Student: What surface does this nanobody cover on its target, a barstar family protein from Paenibacillus?

Target: MTRIHSASNHFVRLDKRGEVYTLDGEYISDFTTFFIALGEAINGPGGYYGFSLDSISDCLCGGFGTVGPFTIHWKNAHYFLERFEEEWDQEERCYGFSPQQYFMDLLTILVSGGVTVNFFSNKIAKQEGDFEMDIN

Starting nanobody: EVQLVESGGGLVQPGGSLTLSCAASGSTFIPFLMAWYRQAPGKKRELVAGITIVGSTNYADSVKGRFTISRDNAKNSVYLQMNSLRAEDTAVYYCAVNLDVRGDNEHWGQGTLVTVSS

Structure prediction before any mutation:
Amino acid sequence: MTRIHSASNHFVRLDKRGEVYTLDGEYISDFTTFFIALGEAINGPGGYYGFSLDSISDCLCGGFGTVGPFTIHWKNAHYFLERFEEEWDQEERCYGFSPQQYFMDLLTILVSGGVTVNFFSNKIAKQEGDFEMDIN
Amino acid sequence: EVQLVESGGGLVQPGGSLTLSCAASGSTFIPFLMAWYRQAPGKKRELVAGITIVGSTNYADSVKGRFTISRDNAKNSVYLQMNSLRAEDTAVYYCAVNLDVRGDNEHWGQGTLVTVSS
């Protein structure tokens, strides 16, 4: 299918702009799974778009498939967000920051790169359906 | 669209307590920021307290130690516990939200009156 073309695939891919990437939050419960989901949404199965604050900063400068402005639609974000209420303890502060501060730093990097992040939860939408989840 | 409904305002004596509540409805969007503002007669509207989607809080100096903001993301609700109330806390209190992390897409409630008097 593409095996013959992989040896000639040395073209620098032009970065996309203005994209919307949807993350399935059922599979996102910590920072590692967030980066895996983001890389996959942007660059396909096994795709890469950072693994740390420094590396995602580098990706936002270009050369990794997309640059800002773009939008992340984070569905079922409650799986990730609830962990801040239940798993935060003094041992998670070994990085010198709380998990909340690390996440706010990540969001700051994304916003600085022109990224909008929208959070959704199907716990709220059980009775209302997806049509009402438009971010208008 | 997102609709904000405030409740809990009323008349209270100095030193008393009130809890304000605000529920956001009409979407499954989890607001990035939820906040309480207040406006006293003849004064500009001022921020009282804010809380982010991860629970980080910010307070006006005039209410620190007396007011506590909290939120319940499963109910898309924000609360303001007001203790040790003073006459200068008399104002219309407004609930506000910013839906996204860039601070855009702002919505406001109708306001609820808090009167602190003897």

Tutor: It covers a largely hydrophobic helical face, the neighboring strand from V115 to F120, and the loop that follows. Numbering is sequential along each chain, not by antibody convention. Every structure and binding outcome here is computed, not measured.

Student: Does the binder mutation F29W make binding tighter or looser?

Tutor: Tighter, by prediction, so this mutant becomes the current lead. In CDR1, both rings rest against target N118 and F120. The larger indole probably covers them more fully.

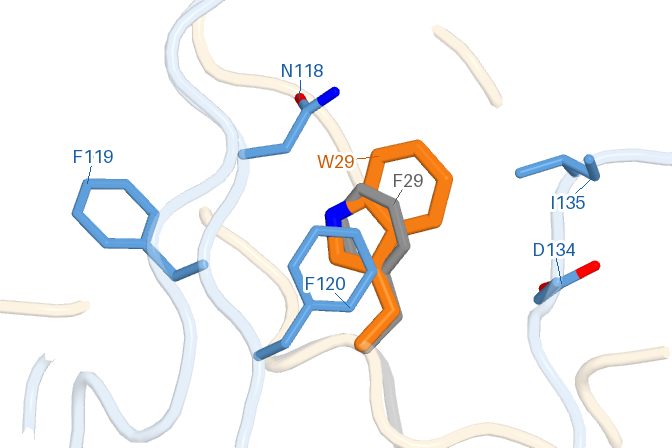
F29W beside target N118 and F120, with the old side chain gray, the new one orange and target residues blue. The close-ups each come from a single predicted structure, whose polar contacts are dashed; some don't hold up in repeat predictions, and the text doesn't count them.

Student: Consider G55R in CDR2. Does it raise, lower or preserve binding?

Tutor: It preserves predicted binding, so the lead stands. Glycine has no lasting contact, while arginine forms a salt bridge with target E82. The pose shifts and binder I30 reaches target L81, without a net benefit.

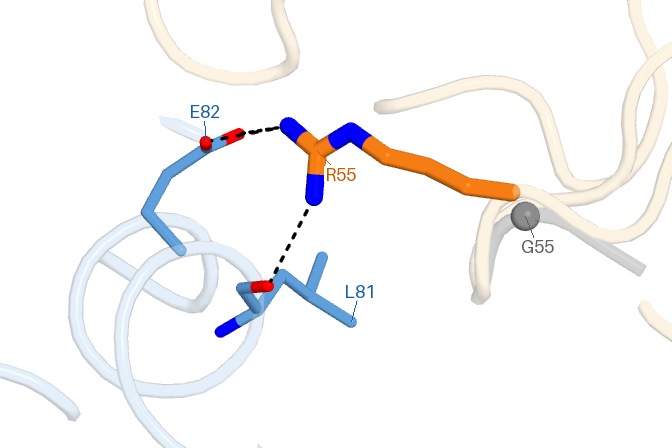
G55R with target L81 and E82.

Student: Would V54I, next door, be worth keeping?

Tutor: Yes, predicted binding improves, and it joins the lead. Both side chains nestle against target F84, Q100, F103 and M104. An extra carbon plausibly fills this mostly greasy patch better.

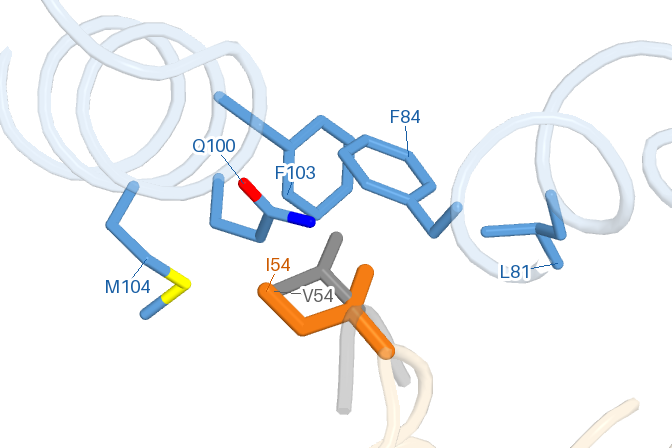
V54I among target F84, Q100, F103 and M104.

Student: Do T28F, W29Y and I30T together give the target a stronger partner?

Tutor: No, a far weaker one in the model. F28 lies against target F120 and A125 but loses threonine's backbone hydrogen bond to S121. T30 still holds target F119 but gives up F120 and S121, while Y29 adds a hydrogen bond to target N118. The losses may outweigh the gains, though no single mutation can be blamed.

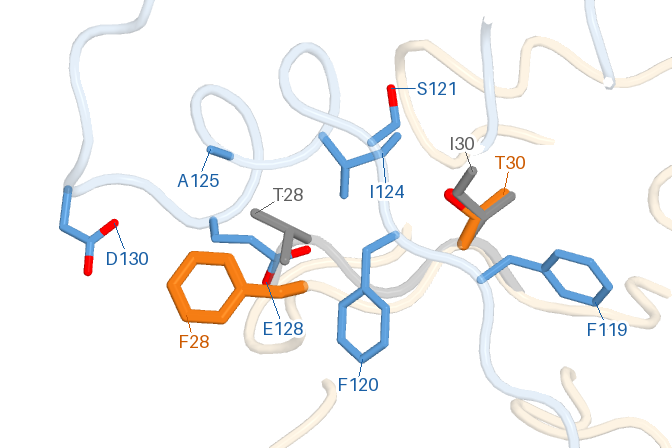
T28F and I30T near target F119, F120, S121 and A125.

Student: Is T28D predicted to strengthen or weaken binding?

Tutor: Neither, so the lead keeps T28. Aspartate retains the backbone bond to target S121, and its added contact with F120 and A125 brings no evident gain.

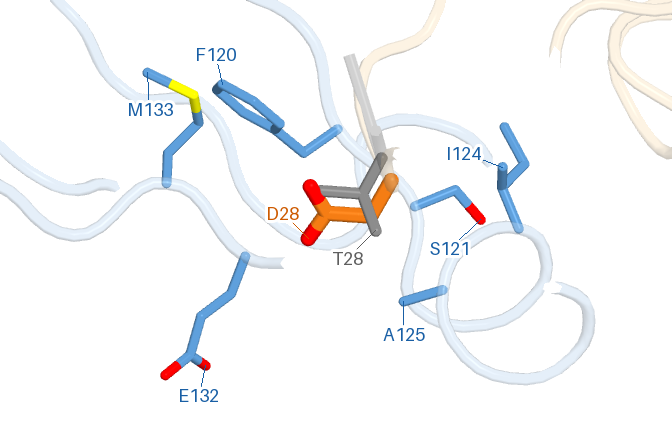
T28D near target F120, S121 and A125.

Student: Does F32M, in CDR1, bind more tightly or more loosely than the current lead?

Tutor: Far more loosely, the prediction says. Phenylalanine leans on target L107, whereas methionine touches F119 instead. An aromatic ring may be needed to hold the helical face.

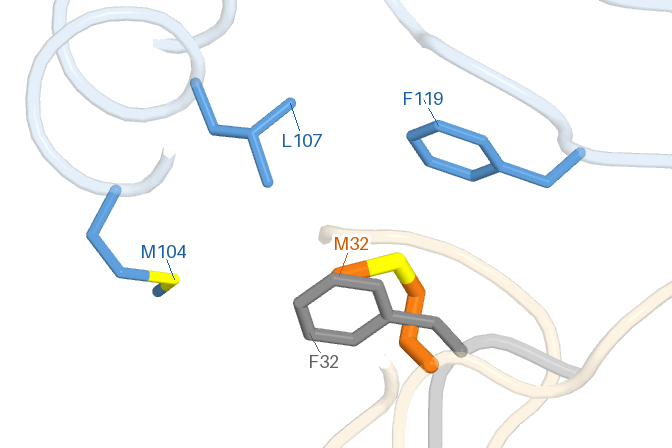
F32M with target M104, L107 and F119.

Student: Consider T28V. What happens to binding?

Tutor: Predicted binding drops sharply. Valine meets target F120 and E128, but the backbone bond to S121 disappears. Since valine resembles threonine in shape and aspartate is tolerated, polarity here may help position the backbone.

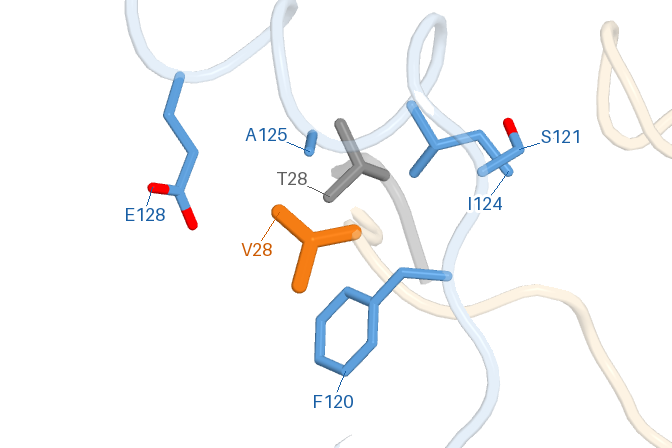
T28V near target F120, S121 and E128.

Student: Would T28D, L33E and I54V be worth adopting together?

Tutor: No, computed binding declines. D28 keeps the bond to target S121 and adds contact with F120 and K123. Binder position 33 has no stable contact before or after, and V54 touches the same residues as I54. Undoing the earlier isoleucine gain is a likely cost, but L33E could contribute.

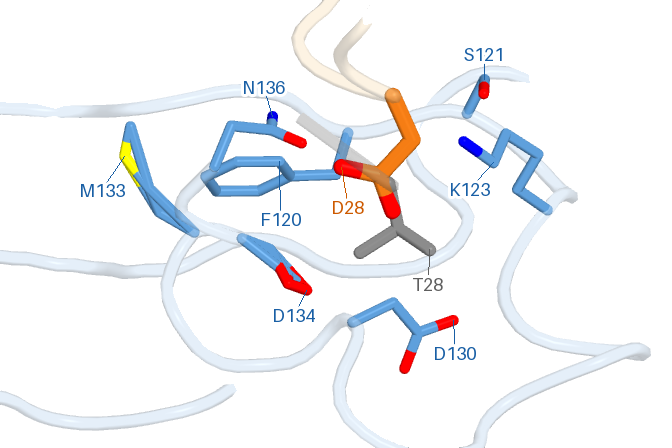
T28D, from this triple mutant, near target F120, S121 and K123.

Student: Does W29Y alone make a stronger partner?

Tutor: No, an equivalent one by prediction, and W29 stays. Tyrosine also covers target N118 and F120. Elsewhere, binder V101 gains a backbone bond to target V117 and contact with F119. This suggests the earlier steep loss involving W29Y owes more to T28F or I30T.

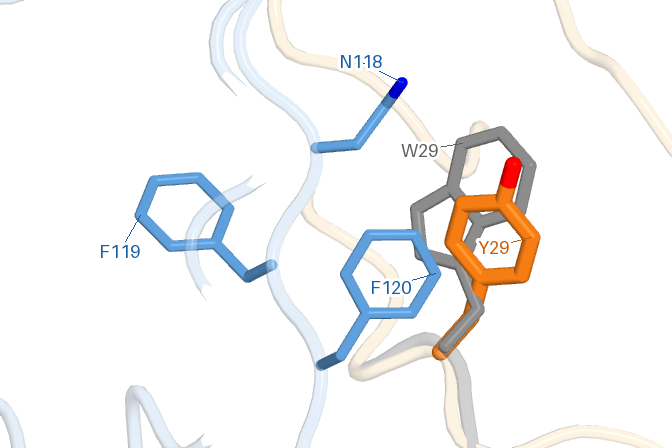
W29Y beside target N118, F119 and F120.

Student: Is V101D, in CDR3, expected to strengthen or weaken binding?

Tutor: It is expected to weaken it. Valine's packing against target V111 and V117 gives way to a hydrogen bond with the V117 backbone. That probably fails to repay placing a charge among hydrophobic residues.

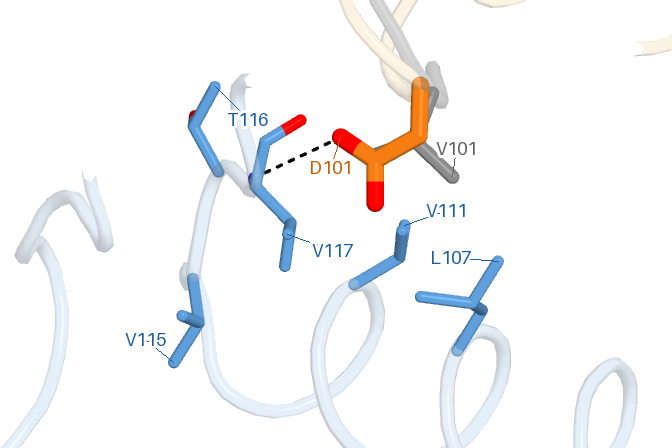
V101D near target L107, V111 and V117.

Student: Does V101L bind more tightly or more loosely?

Tutor: Much more loosely in the model. Leucine keeps target V111 and reaches L107 but leaves V117, and binder framework residue N76 loses target I124. Hydrophobicity alone seems insufficient, perhaps because the longer side chain displaces the binder.

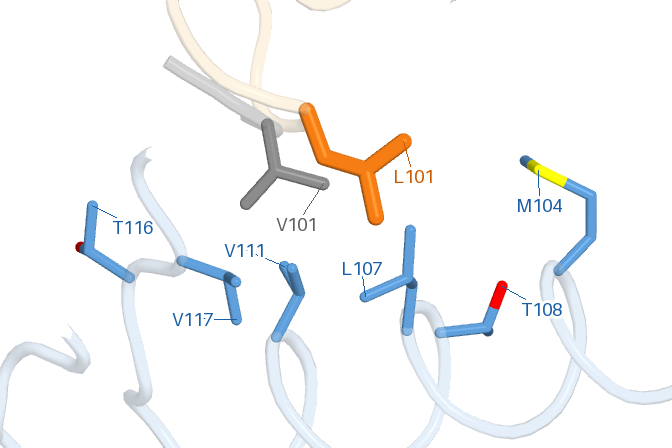
V101L among target L107, V111 and V117.

Student: Take W29V. Does it raise, lower or preserve binding?

Tutor: It lowers predicted binding. Valine retains target F120 but loses N118, although binder V101 picks up target F119. A small side chain apparently cannot replace a ring's broad face.

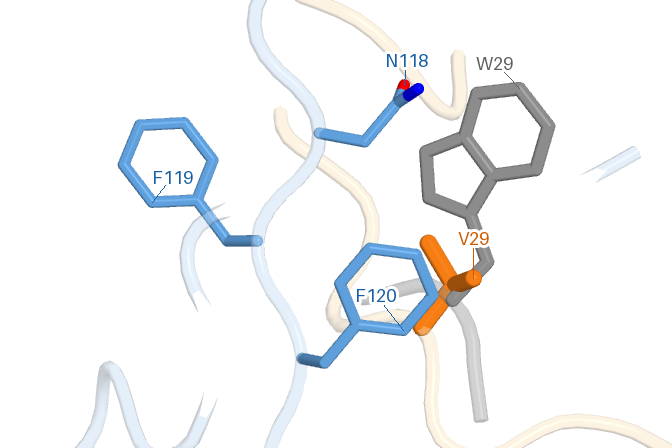
W29V beside target N118, F119 and F120.

Student: Would I54W be worth keeping?

Tutor: No, modelled binding declines. Tryptophan touches the same target residues as isoleucine. Target I124, however, trades binder N76 for T28, and binder F32 gains target F119. These rearrangements suggest the ring is too bulky.

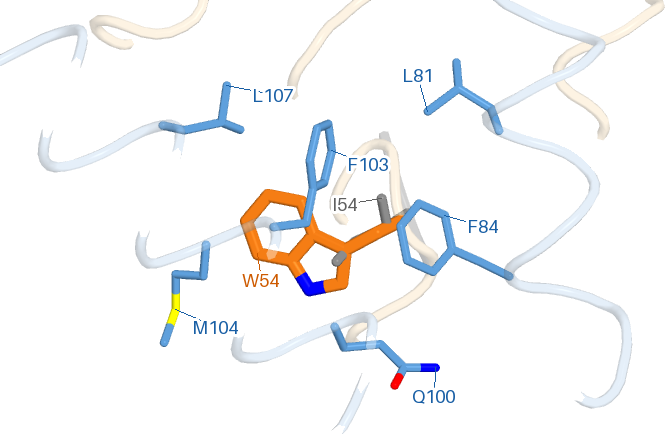
I54W among target F84, Q100, F103 and M104.

Student: Does F32W give the target a stronger partner?

Tutor: No, the prediction is an equivalent one, so F32 stays. Tryptophan keeps target L107 and adds F103 and M104. That fits a preference for a ring against L107, with little reward for extra size.

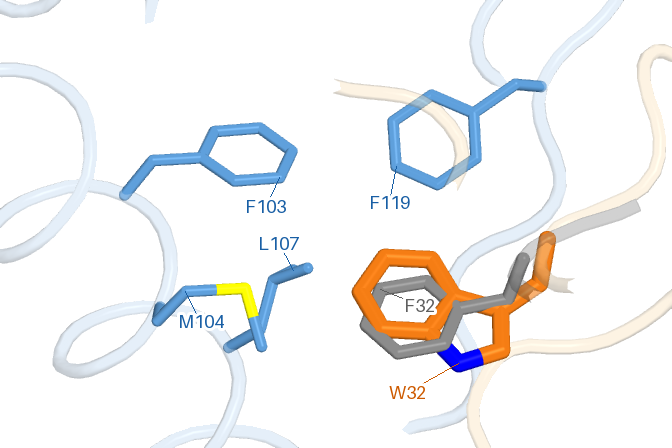
F32W with target F103, M104 and L107.

Student: Are T28D, G55R and V101T together predicted to strengthen or weaken binding?

Tutor: They are predicted to strengthen it, and this mutant becomes the current lead. D28 keeps its backbone bond while settling against target F120 and S121. R55 only grazes target E85. T101 swaps target V111 for L107, stays against V117, and hydrogen bonds to that residue's backbone through both its own backbone and its side chain. T28D and G55R are each neutral alone, which makes V101T a tempting explanation, but no mutant isolates it.

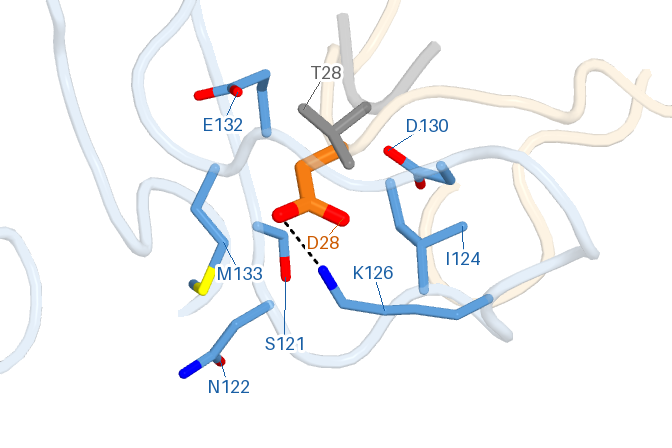
T28D, from this combination, near target S121, N122 and I124.

Student: Which design is best overall?

Tutor: That one, carrying T28D, F29W, V54I, G55R and V101T. It is predicted to bind far better than the start, with a confidently modelled interface.

Final nanobody: EVQLVESGGGLVQPGGSLTLSCAASGSDWIPFLMAWYRQAPGKKRELVAGITIIRSTNYADSVKGRFTISRDNAKNSVYLQMNSLRAEDTAVYYCAVNLDTRGDNEHWGQGTLVTVSS

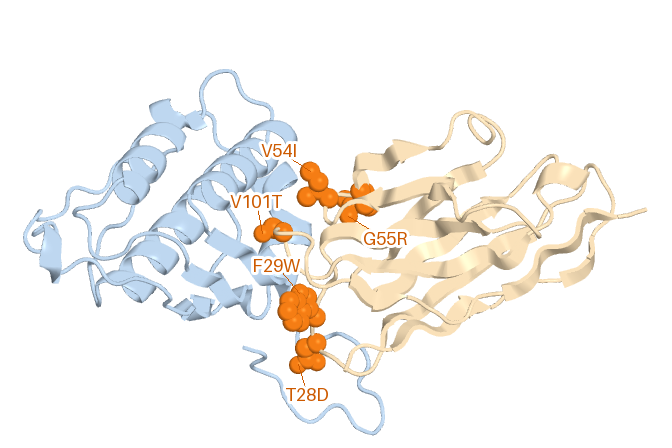
The final complex, with the target pale blue, the binder pale orange and side chains that differ from the start as orange spheres.

Student: What does this target want from a binder?

Tutor: Along the target's strand and loop, the predictions favor backbone hydrogen bonds supported by packing. That means polar threonine or aspartate at binder position 28 facing S121, tryptophan or tyrosine at 29 over N118 and F120, and isoleucine retained at 30 against F119. Binder position 101 suits a small, beta-branched residue beside target V117, with threonine in the best combination.

On the helical face, they favor an aromatic ring at binder position 32 against target L107, and isoleucine at 54 against target F84, F103 and M104.

They disfavor valine at 28 or 29, methionine at 32, tryptophan at 54, and aspartate or leucine at 101. Fit appears to matter more than added bulk or an extra salt bridge.